The target is a cupin domain, a compact fold built from a barrel of β-strands, and the binder is a nanobody (VHH) of 122 residues.

Target sequence: MTDVSHGPATTGPAGTHEELGPVGQEIVFENDRVRVWHIRLEPGERQPLHRHDHPYLVVAVQGAKNVVQTVDGTRIDADEPTGGVVYRDPGAVHMLTNVGDTTYLARLVELK

Starting nanobody: QVQLVETGGGLVQAGGSLRLSCAASGNISSNDFMGWYRQAPGKQRELVAAIQNDRIKAYADSVQGRFTISRDNAKNAVYLQMNSLTPEDTAVYFCNANLGGSLSFGGANNYWGQGTQVTVSS

Structure prediction before any mutation:
Amino acid sequence: MTDVSHGPATTGPAGTHEELGPVGQEIVFENDRVRVWHIRLEPGERQPLHRHDHPYLVVAVQGAKNVVQTVDGTRIDADEPTGGVVYRDPGAVHMLTNVGDTTYLARLVELK
Amino acid sequence: QVQLVETGGGLVQAGGSLRLSCAASGNISSNDFMGWYRQAPGKQRELVAAIQNDRIKAYADSVQGRFTISRDNAKNAVYLQMNSLTPEDTAVYFCNANLGGSLSFGGANNYWGQGTQVTVSS
């Protein structure tokens, strides 16, 4: 068996990072100024390691208890309320795990 | 401009507790991280705990379970309850505000207090 499958990877210009996944699961809107992603994580599911190249907002359509783990080893406990909004500067490389009992639904709005 | 004023440091015996408070003046929102770093003599300043709004929290591994950060967004105040203190916790503790909600702690857009000494005697 010789089937080799490469997952969706995002490579930076230098080509020296670990394999990165997309910021979210589905782009639901995009123009020259913004890109809006859908994120859905069932309990126990993880959004794989990804990098934020743009400043962004996260809008919790349905909140959940999440853990963010950064590449430098920091763990952030994010108990995101339904309807909550946070703004974040670009540059983070992290992964997100739903550690709670409820489905996490979010819109992530990148600002170009 | 943001100004930060720490209170609550002091001398305590090992196993004891202290509560640090920090009041911010200036334009800080609930979206900005506030928190605490510490610096022992001859060492680099290190993150102790950070909080965004009142529900998104990070702790250094060395303090997890012993320290609790909390925040009063209406007062722009952040608190650090420090329990089960050991001599290794001896340091100057600095209140910090990190504007922009960045998850890359220690970067640009940081404001610092003057620091408060915490000394834990054996």

The site comprises two stretches of target strand, Gly73 to Glu80 and Val85 to Arg88, along with the loop residues Pro81 and Asp89. It mixes nonpolar side chains (Ile76, Ala78, Val86) with charged ones (Arg75, Asp77, Asp79, Arg88). Residues are numbered sequentially along each chain, without a special antibody scheme.

All structures and binding effects described here come from computation, not from experiment. Each candidate is made from, and compared with, the parent, meaning the best design so far. Mutations are always in the nanobody, and the first parent is the starting sequence.

What does L103I do in CDR3?

Result: It is predicted to weaken binding greatly. The parent's Leu103 rests against the target's Ile76 and Arg88, whereas the candidate cannot be placed reliably on the target. Isoleucine is just as nonpolar but branches closer to the backbone, so shape may matter here.

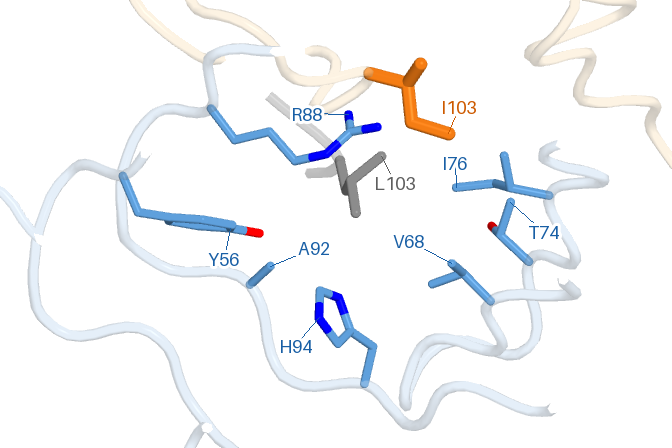
L103I on the parent's pose near target Ile76 and Arg88, with the old side chain gray, the new one orange and target residues blue. Throughout, dashed lines are the polar contacts of just the one model drawn; the discussion ignores those that don't recur across predictions.

How does I56D in CDR2 fare together with F105M in CDR3?

Result: Predicted binding is much weaker. The parent's Ile56 lies against target Ala78 and its Phe105 against target Ile76, but the candidate has no dependable docking position. Aspartate brings negative charge to an already acidic strand, and methionine replaces a rigid ring with a flexible chain. Either could be responsible.

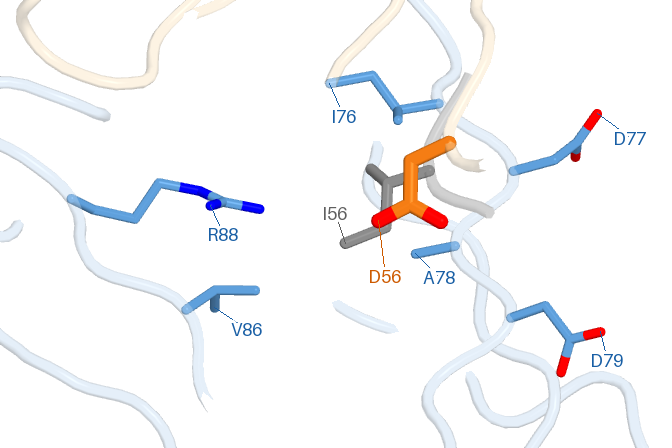
I56D beside target Asp77, Ala78 and Asp79.

What happens when the CDR2 neighbors mutate together, as K57T and A58T?

Result: The pair is predicted to weaken binding sharply. In the parent, Lys57 forms a backbone hydrogen bond with target Asp77, and Ala58 touches target Ile76. The new arrangement is uncertain. Threonine may crowd the space that alanine fills, or the loss of lysine may matter.

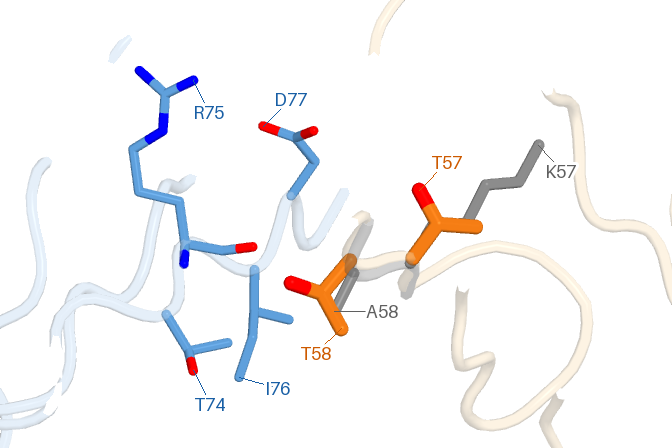
K57T and A58T on the parent's pose, alongside target Arg75, Ile76 and Asp77.

What is the effect of N31W in CDR1 combined with S104L in CDR3?

Result: A large loss of binding is predicted. The parent's Asn31 contacts target Val86 and Tyr87 and hydrogen-bonds to the Tyr87 backbone, while its Ser104 only grazes target Gly91 and Ala92. Both replacements add nonpolar bulk, but with no trustworthy model of the complex, neither can be singled out.

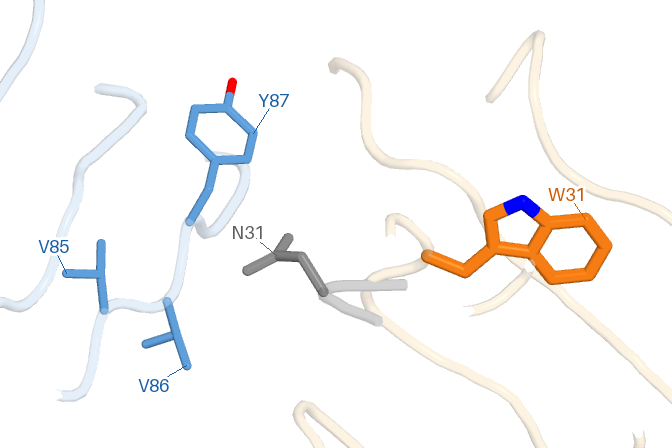
N31W on the parent's pose, near target Val85, Val86 and Tyr87.

How does a candidate with I56M and G101Y compare?

Result: It is expected to bind far more weakly, and its placement is unresolved. The parent uses Ile56 against target Ala78 and the backbone of Gly101, in CDR3, for a hydrogen bond to target Arg88. Methionine changes the shape of the former contact, while tyrosine may restrict the loop that makes the latter.

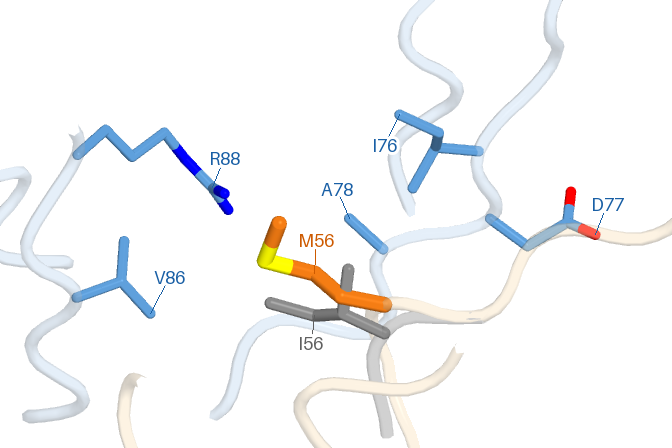
I56M on the parent's pose, near target Ala78, Val86 and Arg88.

What follows from Q52D in CDR2?

Result: This mutation alone is predicted to weaken binding severely. The parent's Gln52 sits against target Val86 and hydrogen-bonds to target Arg88. Aspartate might seem a natural partner for arginine, yet no convincing complex emerges. It may be too short to reach, or its charge may be unwelcome beside valine.

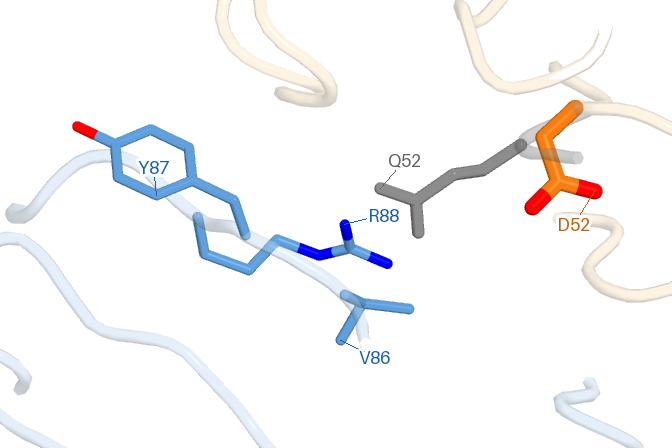
Q52D with target Val86, Tyr87 and Arg88.

What about K57V together with G100A?

Result: Modelled binding drops steeply. Both original residues make backbone hydrogen bonds, Lys57 with target Asp77 and Gly100, in CDR3, with target Asp89. Valine and alanine could in principle keep those bonds, but the candidate finds no clear position. Lost charge or reduced loop freedom could be the cause.

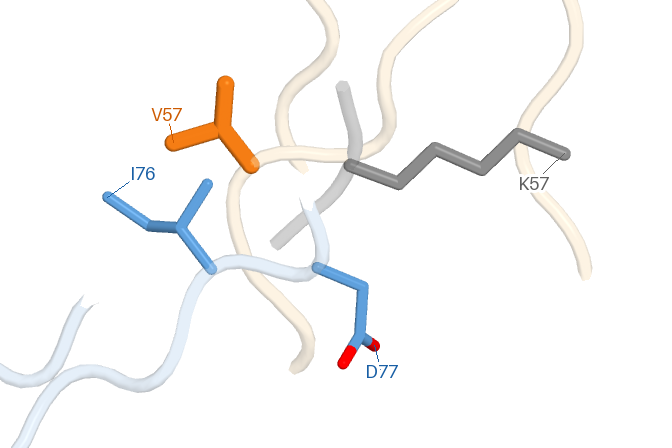
K57V on the parent's pose, next to target Ile76 and Asp77.

What does K57L do by itself?

Result: It is predicted to weaken binding greatly, leaving the docking in doubt. This isolates position 57, although the backbone bond from Lys57 to target Asp77 does not explain why the side chain matters. One possibility is that lysine's positive charge helps beside an acidic strand.

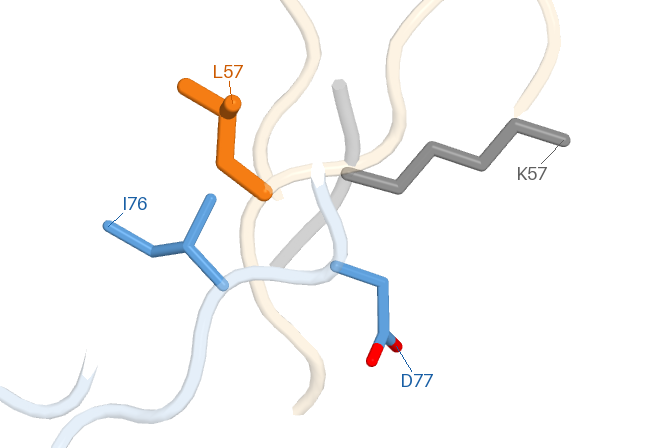
K57L on the parent's pose, with target Ile76 and Asp77.

How do R55S in CDR2 and F105Y in CDR3 fare as a pair?

Result: The prediction is for much weaker binding, without a settled complex. The parent's Arg55 makes a salt bridge and hydrogen bonds with target Asp79, and leans on both Asp79 and Pro81. Serine is too small to cover that surface. Tyrosine meanwhile adds a hydroxyl to the nanobody ring that meets target Ile76, so the cause remains ambiguous.

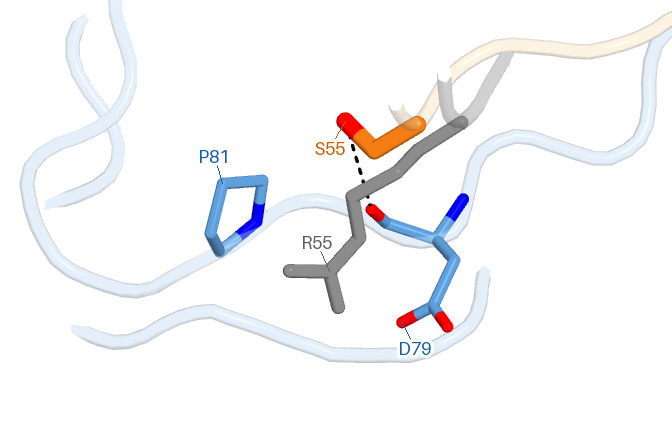
R55S near target Asp79 and Pro81.

What comes of combining K57H with G101V?

Result: Binding is predicted to weaken considerably. The parent's backbone bonds, from Lys57 to target Asp77 and from Gly101 to target Arg88, cannot be followed in the poorly defined complex. Histidine is mostly uncharged at neutral pH, and valine allows far fewer backbone shapes than glycine. Either change may contribute.

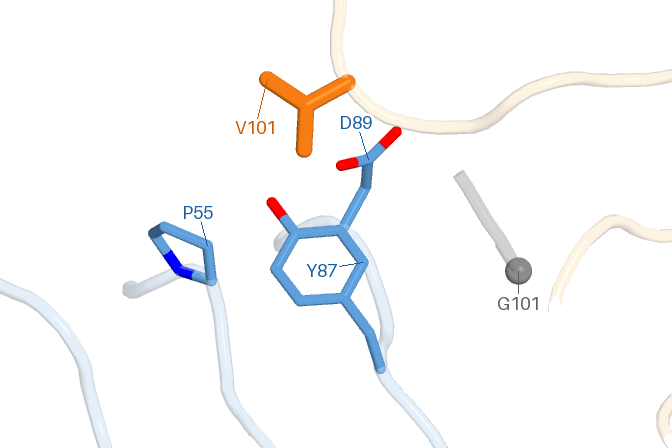
G101V on the parent's pose, near target Tyr87 and Asp89.

What happens with R55N and G101I?

Result: Here the computed loss of binding is large, and the candidate's position is unreliable. Asparagine lacks the reach that lets the parent's Arg55 span target Asp79 and Pro81. Isoleucine may strain the backbone where Gly101 bonds to target Arg88. The two effects cannot be separated.

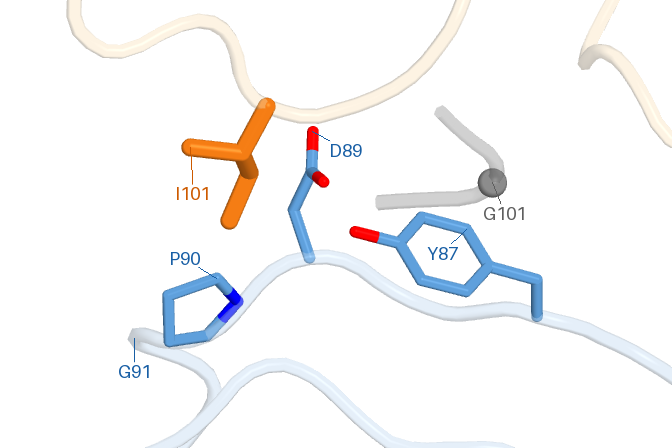
G101I on the parent's pose, near target Tyr87, Asp89 and Pro90.

What is the effect of R55Y?

Result: It is predicted to strengthen binding, and this candidate becomes the parent. Tyr55 gives up arginine's salt bridge but keeps the backbone-to-backbone bond with target Asp79. It lies against target Asp79 and Pro81 and now also reaches Glu80 and Val86, which suggests that a broad ring suits this surface better than a flexible charged chain.

Elsewhere, the nanobody's Gln52 gains a hydrogen bond to the target's Tyr87 backbone, and its Ile56 gains contact with target Val86. The bond from Gly101 to target Arg88 is lost.

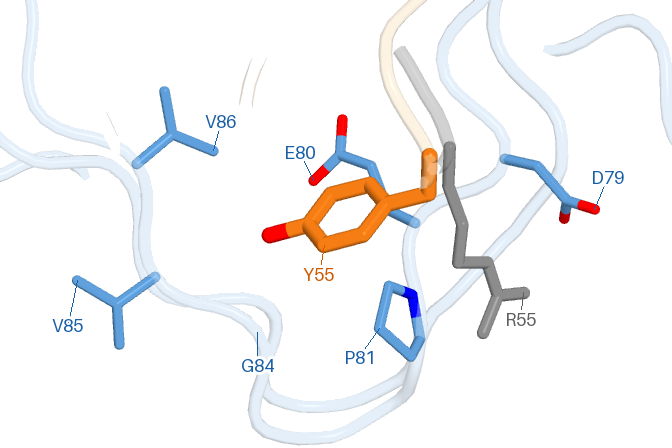
R55Y among target Asp79, Glu80, Pro81 and Val86.

How does the parent respond to N53Q and I56T, both in CDR2?

Result: The pair is predicted to weaken binding drastically. The parent's Asn53 only brushes target Val85 and Val86, while its Ile56 nestles against target Ala78 and Val86. Threonine offers less nonpolar surface there, a plausible cost, but the complex is too uncertain to rule out an effect of the longer glutamine.

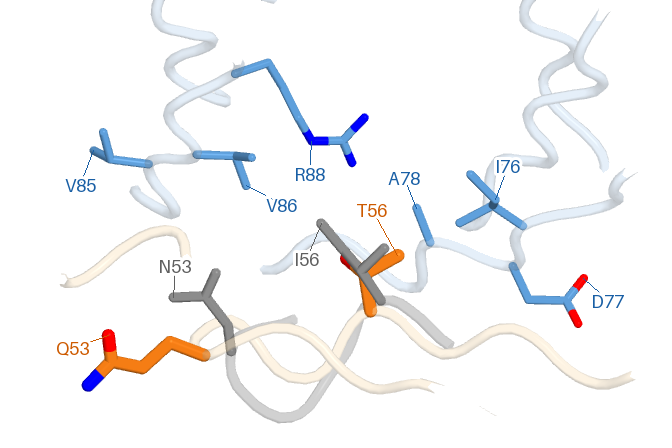
N53Q and I56T on the parent's pose, near target Ala78, Val85 and Val86.

What does K57Y do?

Result: Much weaker binding is predicted, with no credible placement. The parent's Lys57 still contributes its backbone bond with target Asp77. Like leucine, tyrosine removes the positive charge, so this second single mutation fits a role for charge without proving it.

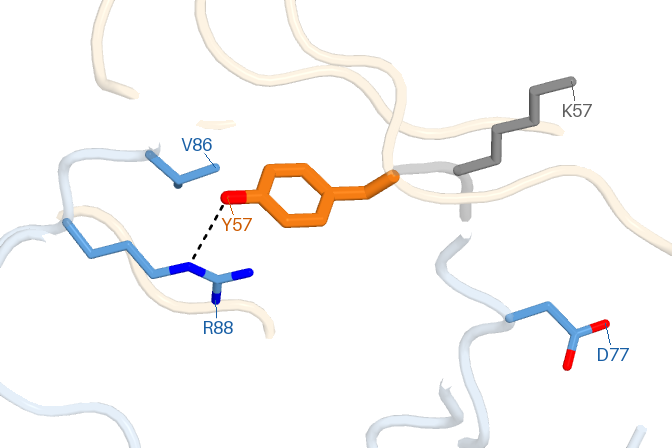
K57Y with target Asp77, Val86 and Arg88.

How does Y59N in CDR2 compare?

Result: Predicted binding is essentially unchanged, and the parent stays. Both Tyr59 and Asn59 only skim target Arg75, so the ring appears to contribute little. The nanobody's Gly101 recovers its bond to target Arg88, while its Tyr55 loses contact with target Val86.

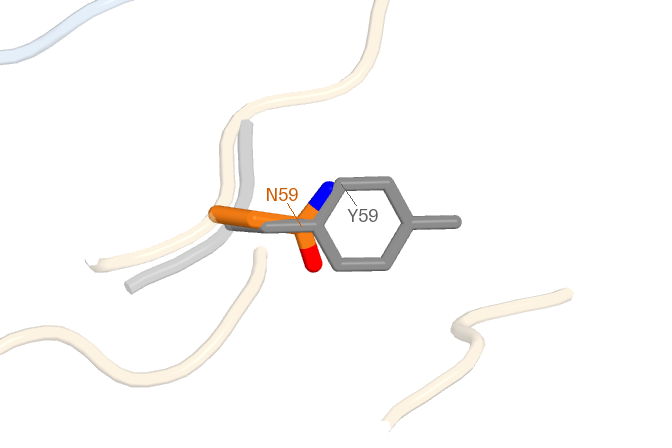
Y59N, with no target residue close enough to be drawn.

What follows from Y55G?

Result: It is predicted to weaken binding greatly, and the complex becomes ill defined. Glycine could still make the backbone bond with target Asp79, but has no side chain to lay across target Asp79, Glu80, Pro81 and Val86. Lost packing and a more flexible backbone are both likely costs.

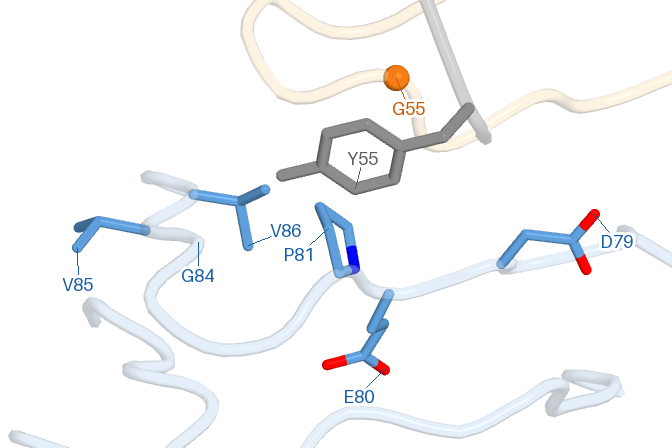
Y55G near target Asp79, Glu80, Pro81 and Val86.

What happens when N31F is combined with N53F?

Result: Together they are predicted to strengthen binding, and the candidate becomes the parent. Asn31 touched target Tyr87 and bonded to its backbone, whereas Phe31 makes no steady contact. Phe53, like the asparagine before it, only grazes target Val85 and Val86. These contacts do not explain the gain, and neither mutation can be credited alone.

The nanobody's Tyr59 gains a backbone hydrogen bond with target Arg75, which may help by extending the strand pairing. Against that, its Gln52 loses the bond to target Tyr87, and its Tyr55 and Ile56 lose contact with target Val86.

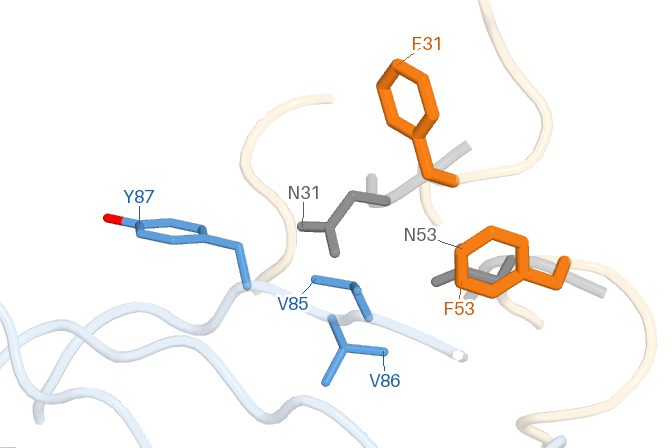
N31F and N53F near target Val85, Val86 and Tyr87.

What is the effect of Y59R?

Result: It is predicted to leave binding about the same, so it is not carried forward. Arg59 keeps tyrosine's backbone bond with target Arg75 and adds packing against it, while the nanobody's Asp61 gains a backbone bond with target Gly73. Bringing two positively charged arginines together may offset these gains.

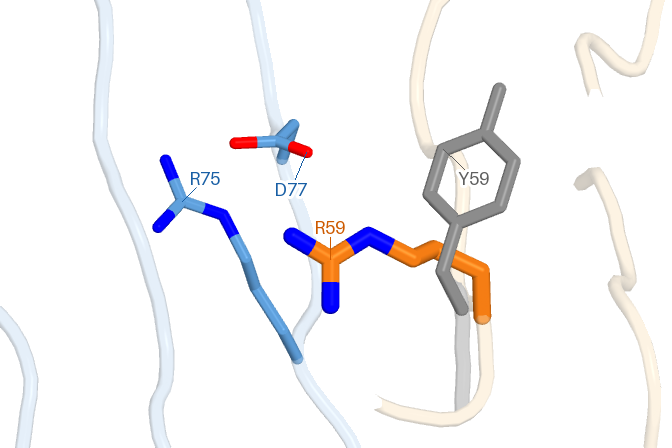
Y59R beside target Arg75 and Asp77.

How does K57A fare together with G100A?

Result: Binding is expected to weaken sharply, and the candidate has no reliable position. In this parent, Lys57 keeps its backbone bond with target Asp77, while Gly100 lies only loosely near target Tyr87 and Asp89. Losing lysine fits the earlier pattern, though the added methyl at position 100 could also contribute.

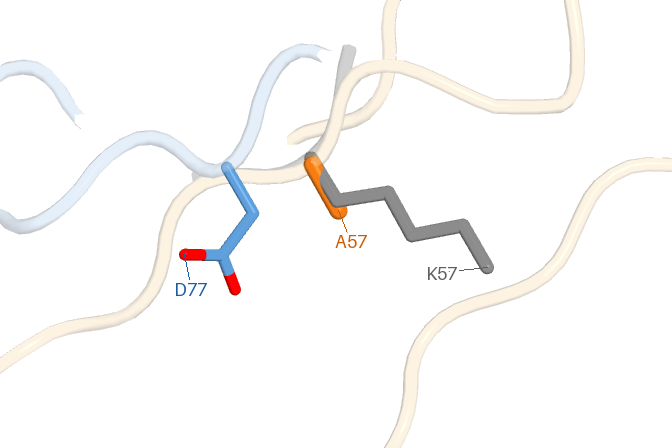
K57A on the parent's pose, next to target Asp77.

The best design overall carries R55Y, N31F and N53F. It is predicted to bind far more strongly than the starting nanobody, and its interface is modelled with confidence.

Final nanobody: QVQLVETGGGLVQAGGSLRLSCAASGNISSFDFMGWYRQAPGKQRELVAAIQFDYIKAYADSVQGRFTISRDNAKNAVYLQMNSLTPEDTAVYFCNANLGGSLSFGGANNYWGQGTQVTVSS

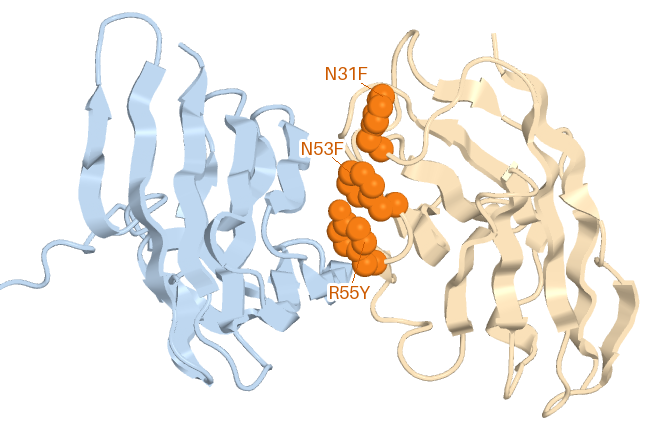
The final complex, with the target pale blue, the nanobody pale orange and the side chains that differ from the start as orange spheres.

The predictions favor a binder whose CDR2 runs along the target's strand, with backbone hydrogen bonds from Tyr55, Lys57 and Tyr59 to target Asp79, Asp77 and Arg75. Position 55 does best with a broad aromatic side chain over target Asp79 and Pro81. Position 57 favors lysine, as every candidate replacing it has much weaker predicted binding. Nonpolar Ile56 and small Ala58 meet target Ala78 and Ile76 and are best kept, although they were only changed in pairs with other mutations. Position 59 tolerates tyrosine, asparagine or arginine.

Target Arg88 is the other focus, receiving hydrogen bonds from the nanobody's Gln52 and Gly101 backbone and packing from its Phe33. At the edges, the nanobody's Ser102 meets target Asp89 and its framework Gln64 meets target Arg75. Phenylalanines at nanobody positions 31 and 53 are favored as a pair, for reasons the contacts leave open.

The clearest things to avoid in the binder, according to the predictions, are aspartate at 52, glycine at 55, leucine or tyrosine at 57 and isoleucine at 103. Replacing Gly100, Gly101 or Phe105 also looks risky, though that evidence comes only from paired mutations.